Side-chain substitutions in a nanobody against a Yoonia beta barrel protein

The target was the transferrin-binding protein B C-lobe/N-lobe beta barrel domain-containing protein from Yoonia.

Target sequence: MRNFVTGVAALALLGACATPNPPTVTSRAVDRAFDGALEIANLPIAQVDDLPTGTVTYDGQIGADVEGDQLGSVLADMTMIVGFASNDIKGDVTNINLIDQNGDPDQRFDGTLLISGIESNGNLDAGASGLISGVDGSGRAVESDLNLDLEGTVRNGMRDGDSVYGSVTGEARGDLDLTFDGVFFGNN

Starting nanobody, numbered sequentially along the chain: QVQLVETGGGLVQPGGSLRLSCTASGFTISKRFMHWVRQAPGKGLEWLSSISRRGGTTSYADSVKGRFTISRDNAKNTLYLQMNSLQPDDTAVYFCARAWMLKSRLILLYWGQGTQVTVSS

This is the structural model for those sequences.
Amino acid sequence: MRNFVTGVAALALLGACATPNPPTVTSRAVDRAFDGALEIANLPIAQVDDLPTGTVTYDGQIGADVEGDQLGSVLADMTMIVGFASNDIKGDVTNINLIDQNGDPDQRFDGTLLISGIESNGNLDAGASGLISGVDGSGRAVESDLNLDLEGTVRNGMRDGDSVYGSVTGEARGDLDLTFDGVFFGNN
Amino acid sequence: QVQLVETGGGLVQPGGSLRLSCTASGFTISKRFMHWVRQAPGKGLEWLSSISRRGGTTSYADSVKGRFTISRDNAKNTLYLQMNSLQPDDTAVYFCARAWMLKSRLILLYWGQGTQVTVSS
């Protein structure tokens, strides 16, 4: 009889027993992401004549300030695939780490955001959306819909059009209500 | 067109006060963290203060803590910096900015033209 109460009570107790995923970044990796973002932010914007002619994959990150039911920052991995002939943007955002107000990694949210958007003359206008899940401050499992708006430009680094940089804004809504404001950056 | 315009700078004697304003157009600051930075002659950018979207969280560089106060009026789309007990070392061009900030480091997205503050006898 007590063993089968576990089935019903375990659903309630599982909510109380939820544990966060450990972060996948260190404080040093956060600092290096900042250095990478700064380097790309200072690159000249690619002119139309400098743009790639095919499909380019940019690997990088999203770093954003977070307010709402959590405070601090997020750092996530980004793959952005830009078709300069097709004028489309695809990709994903993964490995979404919450960073506390002291700059210390706190937890990794589960979930993948899918990127979809449009490239026009080196201007990038995309959205990233998906379901994320994690643990709140009271130890409860939480789930929210995350929607990000990415607006940016292609940049010239070591090679023409080899980098991207722009703004990230957005919201998570659901069990956690959050707002995001920051940057995306990447290179080929 | 995104634009940030800083005003309120000027010449002031040591120990004096100034209030800087920054008005945004082309976007609303109510959904944004906002920051104040400065650049002294021949120096790099120095982060001074940050304020959360609704003003519930503020942070300050050690060099200005207790003397400077950041605030916002989201209805007027305007950011403020109250600067008290000004000293010659506070002489700089002051900028408001939208940025990503962590541990006093900033990656700037938008910033204004700046307003000059000069503290001199």
């Amino acid at each position: 009889m007590r063993n089968f109460v576990t089935g019903v009570a375990a659903l309630a107790l599982l909510g109380a027993c939820a544990t966060p995923n450990p972060p996948t970044v260190t404080s040093r990796a956060v600092d290096r992401a900042f250095d990478g973002a700064l380097e790309i932010a200072n690159l000249p914007i690619a002119q139309v004549d400098d743009l790639p002619t095919g499909t380019v994959t940019y690997d990088g990150q999203i770093g954003a300030d977070v307010e709402g039911d959590q405070l601090g920052s997020v750092l996530a991995d980004m793959t952005m695939i830009v078709g300069f002939a097709s004028n489309d943007i695809k990709g994903d955002v993964t490995n979404i780490n919450l960073i506390d107000q002291n700059g210390d990694p706190d937890q990794r949210f589960d979930g993948t955001l899918l990127i979809s958007g449009i490239e026009s003359n080196g201007n990038l206008d995309a959205g990233a959306s998906g379901l994320i899940s994690g643990v709140d401050g009271s130890g409860r499992a939480v789930e929210s819909d995350l929607n990000l708006d990415l607006e940016g430009t292609v940049r010239n680094g070591m090679r023409d059009g080899d980098s991207v940089y722009g703004s990230v804004t957005g919201e998570a809504r659901g069990d956690l209500d959050l707002t995001f404001d920051g940057v995306f950056f990447g290179n080929n | 067109q995104v634009q940030l315009v800083e005003t309120g700078g000027g010449l002031v004697q040591p120990g004096g006060s100034l209030r800087l304003s920054c008005t945004a157009s082309g976007f609303t600051i109510s959904k944004r963290f906002m920051h104040w930075v400065r650049q002294a002659p021949g120096k790099g950018l120095e982060w001074l203060s940050s304020i959360s979207r609704r003003g519930g969280t503020t942070s300050y560089a050690d060099s200005v803590k207790g003397r400077f106060t950041i605030s916002r009026d989201n209805a007027k789309n305007t950011l403020y910096l109250q600067m008290n007990s000004l000293q010659p070392d506070d002489t700089a061009v002051y900028f408001c900015a939208r940025a990503w900030m962590l541990k006093s480091r900033l990656i700037l997205l938008y910033w204004g033209q700046g307003t000059q503050v000069t503290v001199s006898s």

All structures and outcomes described here came from computational prediction, and none was measured in an experiment.

1. The predicted affinity conferred by Leu102 to Tyr, in the binder's CDR3, roughly equalled that of the starting design, which remained the current lead. Leucine had rested against target Phe34, Ile99 and Gly103. Tyrosine exchanged Ile99 for Val30 and Asp31 and hydrogen-bonded to the Gly103 backbone, while binder Leu109 lost contact with target Tyr165. The gains and losses may have cancelled.

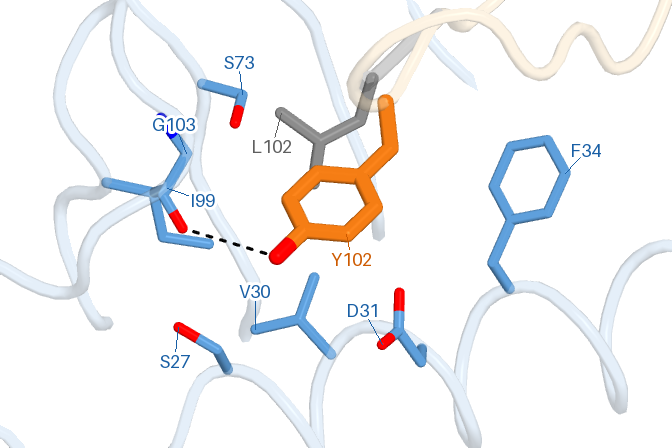
Binder Leu102 (gray) to Tyr (orange), with target residues in blue, including Val30, Asp31, Phe34 and Gly103. Dashes in these pictures mark polar contacts in a single prediction; some don't hold up in repeat predictions, and the text doesn't count them.

2. Leu102 to Ile was annotated as approximately neutral for predicted affinity, and leucine was kept. Isoleucine still met target Phe34 but touched Val30 and Ser73 in place of Ile99 and Gly103. The site seemed to accept hydrophobic side chains of different shapes beside the Phe34 ring.

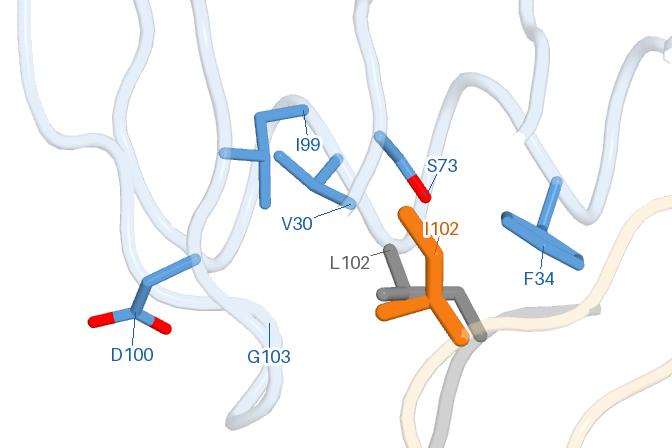
Binder Leu102 to Ile, near target Val30, Phe34, Ser73 and Ile99.

3. The CDR3 substitution Trp100 to Phe compromised predicted affinity and was dropped. Tryptophan had spanned Phe34 on a target helix and Gly63, Ala64 and Val183 on the strands. Glycine and alanine leave room for a broad ring to lie close to a sheet, and phenylalanine may have been too small to fill that space. The candidate could not be placed reliably on the target, so its contacts were unknown.

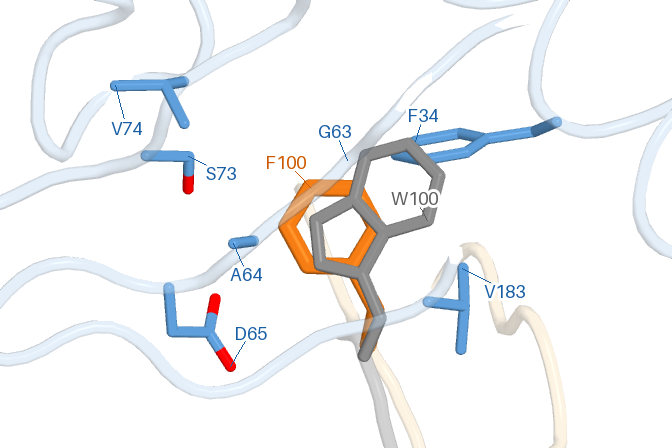
Binder Trp100 to Phe, near target Phe34, Gly63, Ala64 and Val183.

4. The modelled affinity conferred by Arg32 to Val, in CDR1, far exceeded that of the current lead, and this candidate replaced it. Arginine had lain against target Asp181 without forming a salt bridge, and valine preserved that contact. Binder Arg98 gained hydrogen bonds to target Ser167 and the Val168 backbone, while binder Phe33 lost its contact with target Asp65. A compact residue at position 32 may have relieved crowding or charge repulsion around Arg98, which also engaged Asp181.

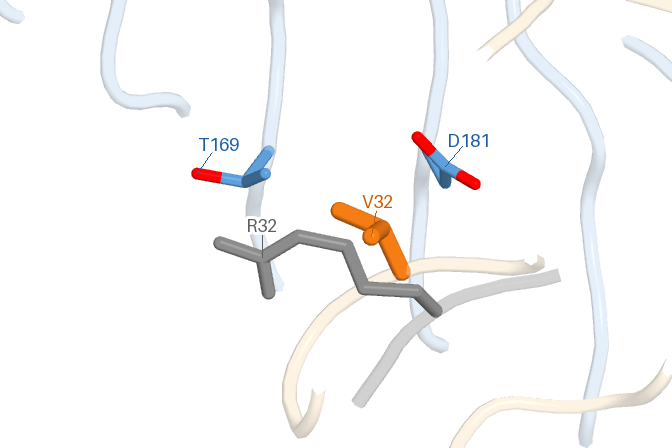
Binder Arg32 to Val, beside target Thr169 and Asp181.

5. Arg98 to Tyr, in CDR3, was predicted to be strongly affinity-reducing and was not kept. Arginine had formed a salt bridge with target Asp181 and hydrogen bonds to Ser167 and the Val168 backbone. No dependable bound structure emerged for the candidate, but a neutral phenol probably could not replace a guanidinium group, which both carries a charge and donates hydrogen bonds in several directions.

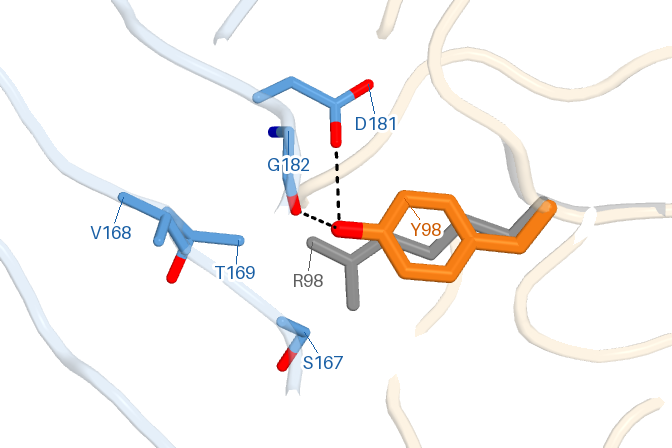
Binder Arg98 to Tyr, near target Ser167, Val168 and Asp181.

6. The CDR3 substitution Arg105 to Phe weakened computed affinity, so arginine stayed. Both side chains leaned on Phe34 of the target helix, but only arginine formed a salt bridge with the adjacent Asp35. Losing that charge pair was the likely cost, and an aromatic partner for Phe34 did not make up for it.

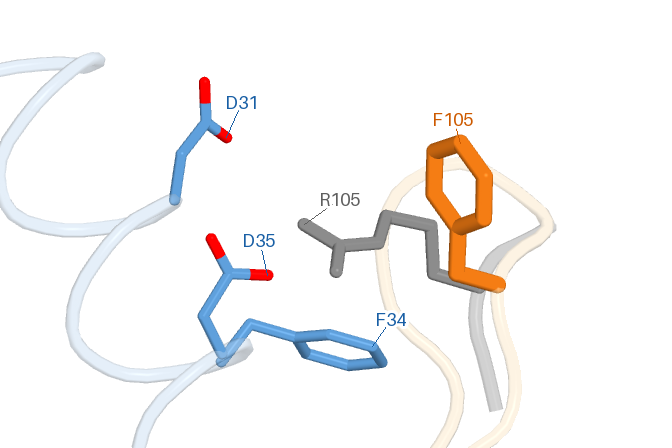
Binder Arg105 to Phe, beside target Asp31, Phe34 and Asp35.

7. The predicted affinity conferred by Trp100 to Ile trailed far behind that of the current lead, and tryptophan was retained. The indole had covered target Phe34, Gly63, Ala64 and Val183, whereas the isoleucine candidate's placement was too uncertain to interpret. Together with the phenylalanine result, this suggested that the site needed a large, flat surface as well as hydrophobicity.

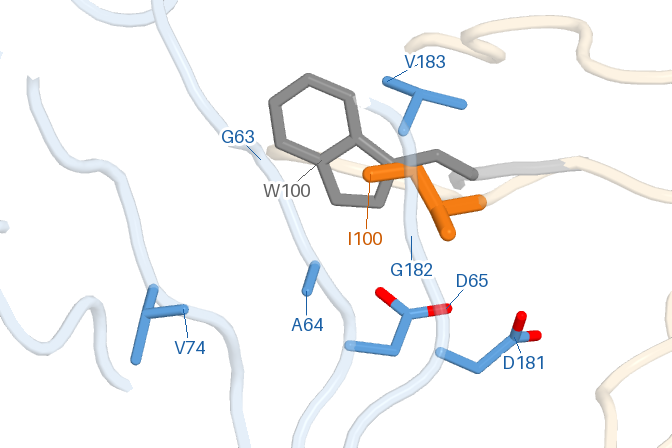
Binder Trp100 to Ile, near target Gly63, Ala64 and Val183.

8. Leu109 to Trp, in CDR3, was classed as sharply reducing predicted affinity and was discarded. Leucine had fitted against target Tyr165, Gly166, Ser167 and Val183. Modelling gave no trustworthy arrangement for the new complex. The rigid indole may have been too bulky for the space over these strands.

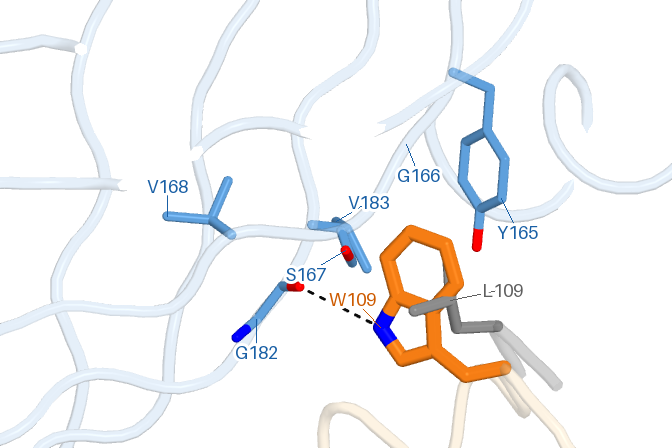
Binder Leu109 to Trp, near target Tyr165, Gly166, Ser167 and Val183.

9. The CDR3 substitution Leu108 to Ala lowered expected affinity, leaving the current lead in place. Either residue hydrogen-bonded to target Tyr165 through its backbone. Farther away, binder Leu102 gained contact with target Ser73, but binder Arg98 lost its hydrogen bonds to target Ser167 and Val168. Leu108 may therefore have contributed indirectly, by supporting the shape of the loop.

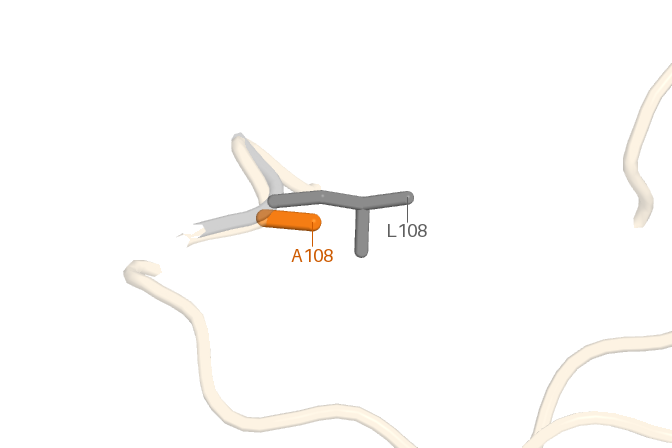
Binder Leu108 to Ala, with no target residue near enough to be shown.

10. The computed affinity conferred by Val32 to Tyr fell below that of the current lead, so valine was kept. Tyrosine maintained the contact with target Asp181 and also reached Thr169, but binder Arg98 lost its hydrogen bond to the target's Val168 backbone. Both arginine and tyrosine had now fared worse than valine, which suggested that bulk here disturbed Arg98 even without a positive charge.

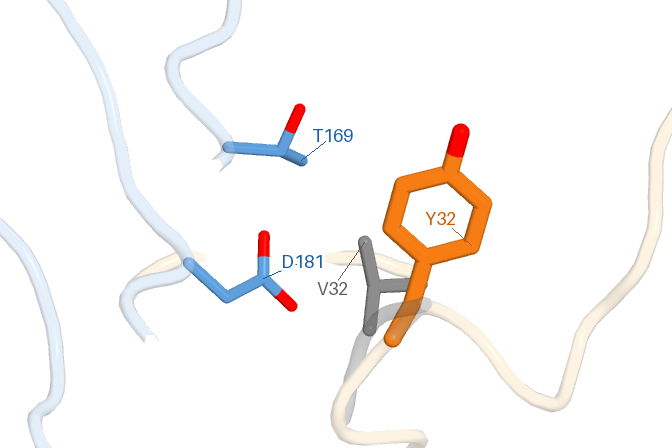
Binder Val32 to Tyr, beside target Thr169 and Asp181.

11. Ile107 to Leu, in CDR3, was predicted to be affinity-enhancing and joined Val32 in the current lead. Isoleucine had contacted Phe34, Ala37 and Leu38 on the target helix. Leucine held these and also reached Tyr165 and Val183 on the target strands. Since the residues are isomers, the gain probably came from shape: branching farther from the backbone seemed to suit the hydrophobic patch between helix and sheet.

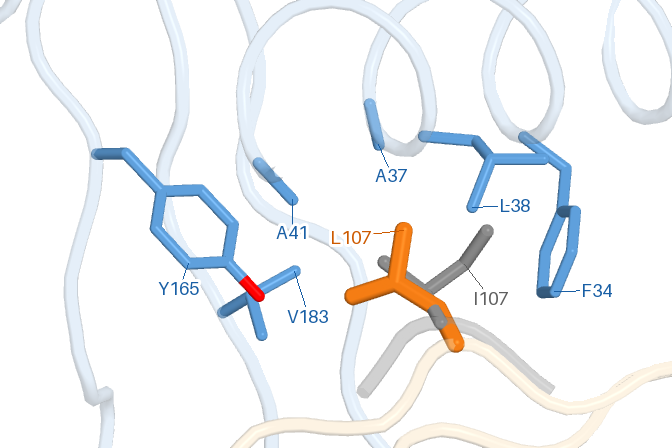
Binder Ile107 to Leu, among target Phe34, Ala37, Leu38, Tyr165 and Val183.

12. The Leu108 to Lys substitution severely compromised modelled affinity and was rejected. Both residues only grazed target Tyr165, so direct contacts did not explain the large drop. Binder Arg98 again lost its hydrogen bond to target Ser167, as it had with alanine at position 108. A sizeable hydrophobic residue here may have helped to hold CDR3 in its binding conformation.

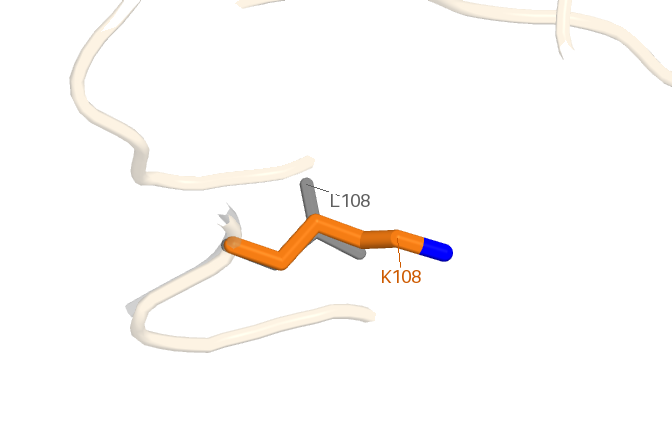
Binder Leu108 to Lys, with no target residue within drawing distance.

13. The predicted affinity conferred by Leu109 to Met about matched that of the current lead, which was retained. Leucine had touched target Tyr165, Gly166 and Ser167, while methionine lay against Ser167, Gly182 and Val183. Binder Phe33 gained contact with target Asp181 and binder Arg53 formed a salt bridge with target Glu171, but binder Leu107 lost target Val183. A flexible, nonpolar side chain of similar size apparently served about as well.

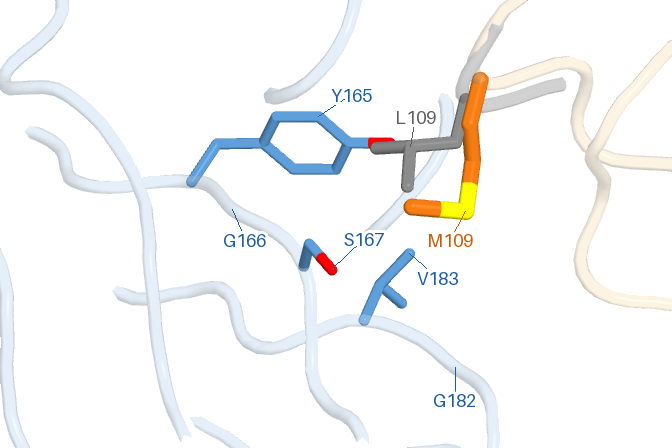
Binder Leu109 to Met, near target Tyr165, Ser167, Gly182 and Val183.

14. Leu102 to Phe was computed to be essentially affinity-neutral and was not carried forward. In the current lead, leucine contacted target Phe34, and the new ring added Val30 and Gly103. Binder Arg105 gained a hydrogen bond to the target's Asp31 backbone, while binder Lys103 lost contact with target Gly103. As with tyrosine, a wider footprint brought no clear advantage.

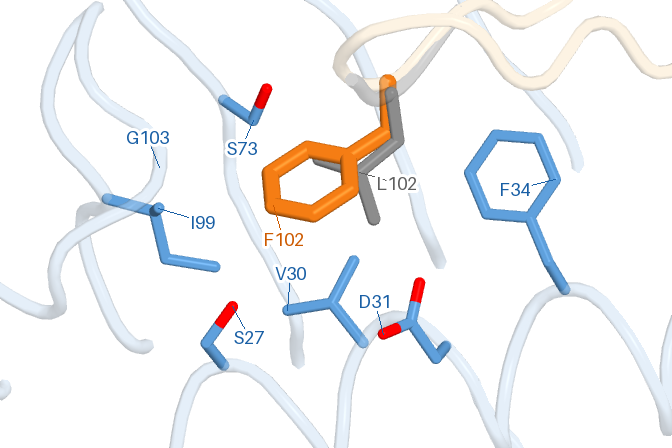
Binder Leu102 to Phe, near target Val30, Asp31, Phe34 and Gly103.

15. The Leu102 to Thr substitution greatly diminished predicted affinity, and leucine stayed. Both residues touched target Phe34, so the contacts alone offered no explanation. Beta-branching was an unlikely cause, because isoleucine had been tolerated. More plausibly, threonine was too small and polar to shield the Phe34 ring as leucine, isoleucine and the aromatic residues could.

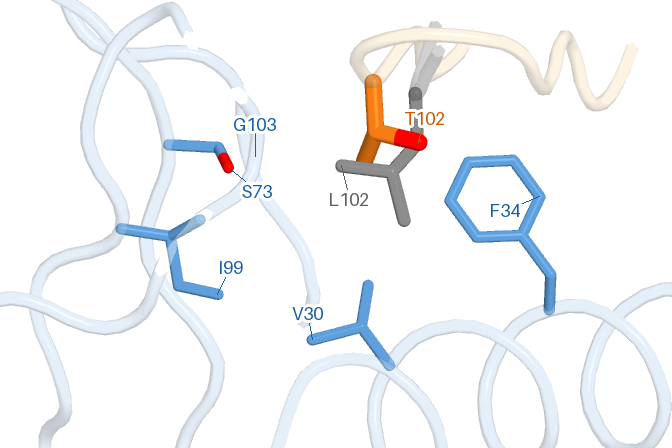
Binder Leu102 to Thr, near target Val30, Phe34 and Ile99.

16. The expected affinity conferred by Leu109 to Ala fell far short of that of the current lead, and the candidate was set aside. Alanine kept the contact with target Ser167 but lost Tyr165 and Gly166. Binder Trp100 gained contact with target Asp65 and a hydrogen bond to Ser73, without offsetting the loss. With tryptophan also disfavored and methionine tolerated, position 109 appeared to need a medium-sized side chain.

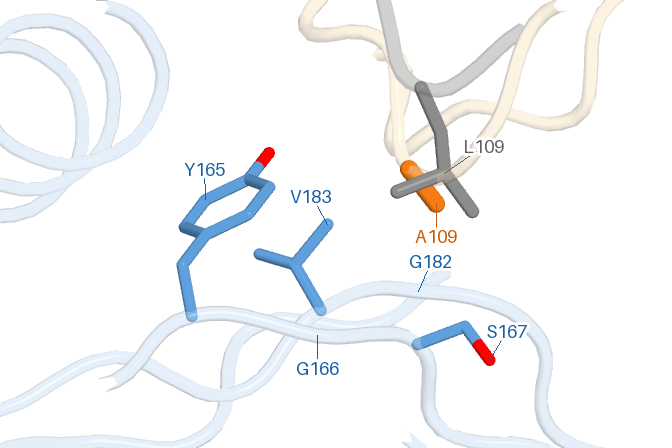
Binder Leu109 to Ala, near target Tyr165, Gly166 and Ser167.

17. Arg98 to Tyr, now tested alongside Leu107, was again predicted to be strongly affinity-reducing and was dropped. This time the complex could be interpreted. Tyrosine hydrogen-bonded to the backbone of target Val168 and Gly182 and rested against Asp181, but arginine's salt bridge to Asp181 and hydrogen bond to Ser167 were gone. The neutral contacts seemed a poor replacement for that charged network.

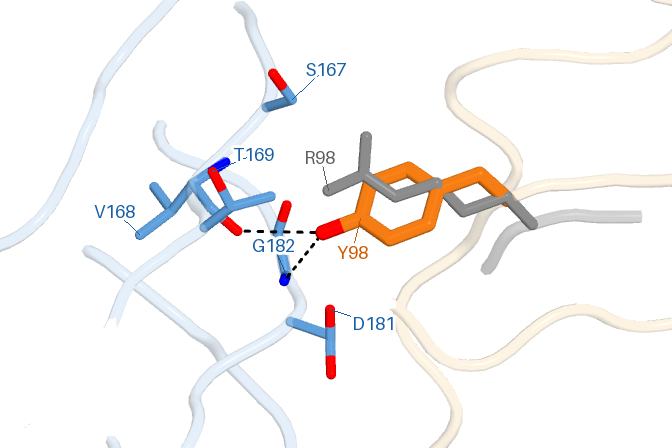
Binder Arg98 to Tyr, beside target Ser167, Val168, Asp181 and Gly182.

18. The CDR2 substitution Arg53 to Ala boosted predicted affinity, and the candidate became the current lead. Arginine had leaned on target Thr179, whereas alanine hydrogen-bonded to target Glu67 through its backbone. Binder Arg54 gained packing and a backbone hydrogen bond with the same glutamate, and binder Phe33 reached target Asp181. Binder Leu107 and Leu109 lost contact with target Val183 and Tyr165, respectively. Removing the long side chain may have let the CDR2 backbone settle around the Glu67 carboxylate.

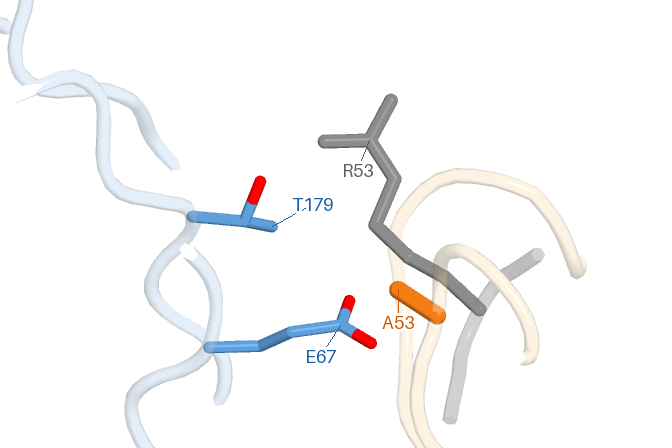
Binder Arg53 to Ala, beside target Glu67 and Thr179.

The best design overall combined Arg32 to Val, Ile107 to Leu and Arg53 to Ala. It was predicted to bind far better than the starting nanobody, and its interface was modelled with confidence.

Final sequence: QVQLVETGGGLVQPGGSLRLSCTASGFTISKVFMHWVRQAPGKGLEWLSSISARGGTTSYADSVKGRFTISRDNAKNTLYLQMNSLQPDDTAVYFCARAWMLKSRLLLLYWGQGTQVTVSS

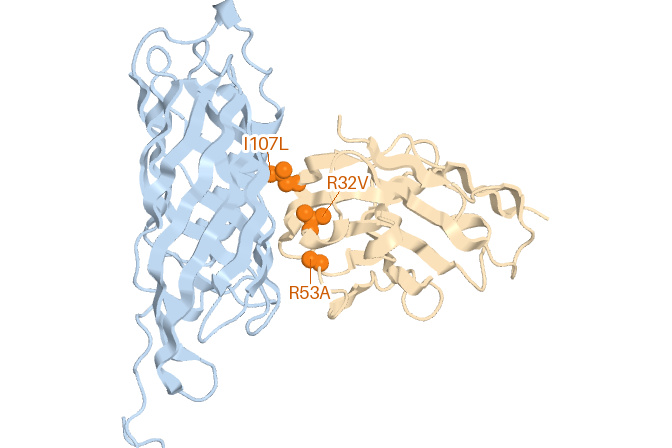
The whole final complex, with the target pale blue, the binder pale orange and its substituted side chains Val32, Ala53 and Leu107 as orange spheres.

The predictions favored a binder whose CDR3 covered the hydrophobic surface around target Phe34, Tyr165 and Val183 with closely fitting side chains. On the binder, that meant tryptophan at 100, leucine over isoleucine at 107, and a medium-sized nonpolar residue, leucine or methionine, at 109. Position 102 accepted leucine, isoleucine, phenylalanine or tyrosine. Leucine was also preferred at 108, although its side chain had little contact with the target.

At the target's acidic residues, the predictions favored positive charge where it made a specific pairing: binder Arg98 with target Asp181, supported by hydrogen bonds to Ser167 and Val168, and binder Arg105 with target Asp35. At binder positions 32 and 53, compact valine and alanine did better than arginine, with binder Phe33, Ser52 and the CDR2 backbone engaging target Glu67. The changes to avoid, by these predictions, were aromatic replacements for Arg98 or Arg105, a smaller residue at 100, a small polar one at 102, alanine or lysine at 108, either extreme of size at 109, and bulk at 32.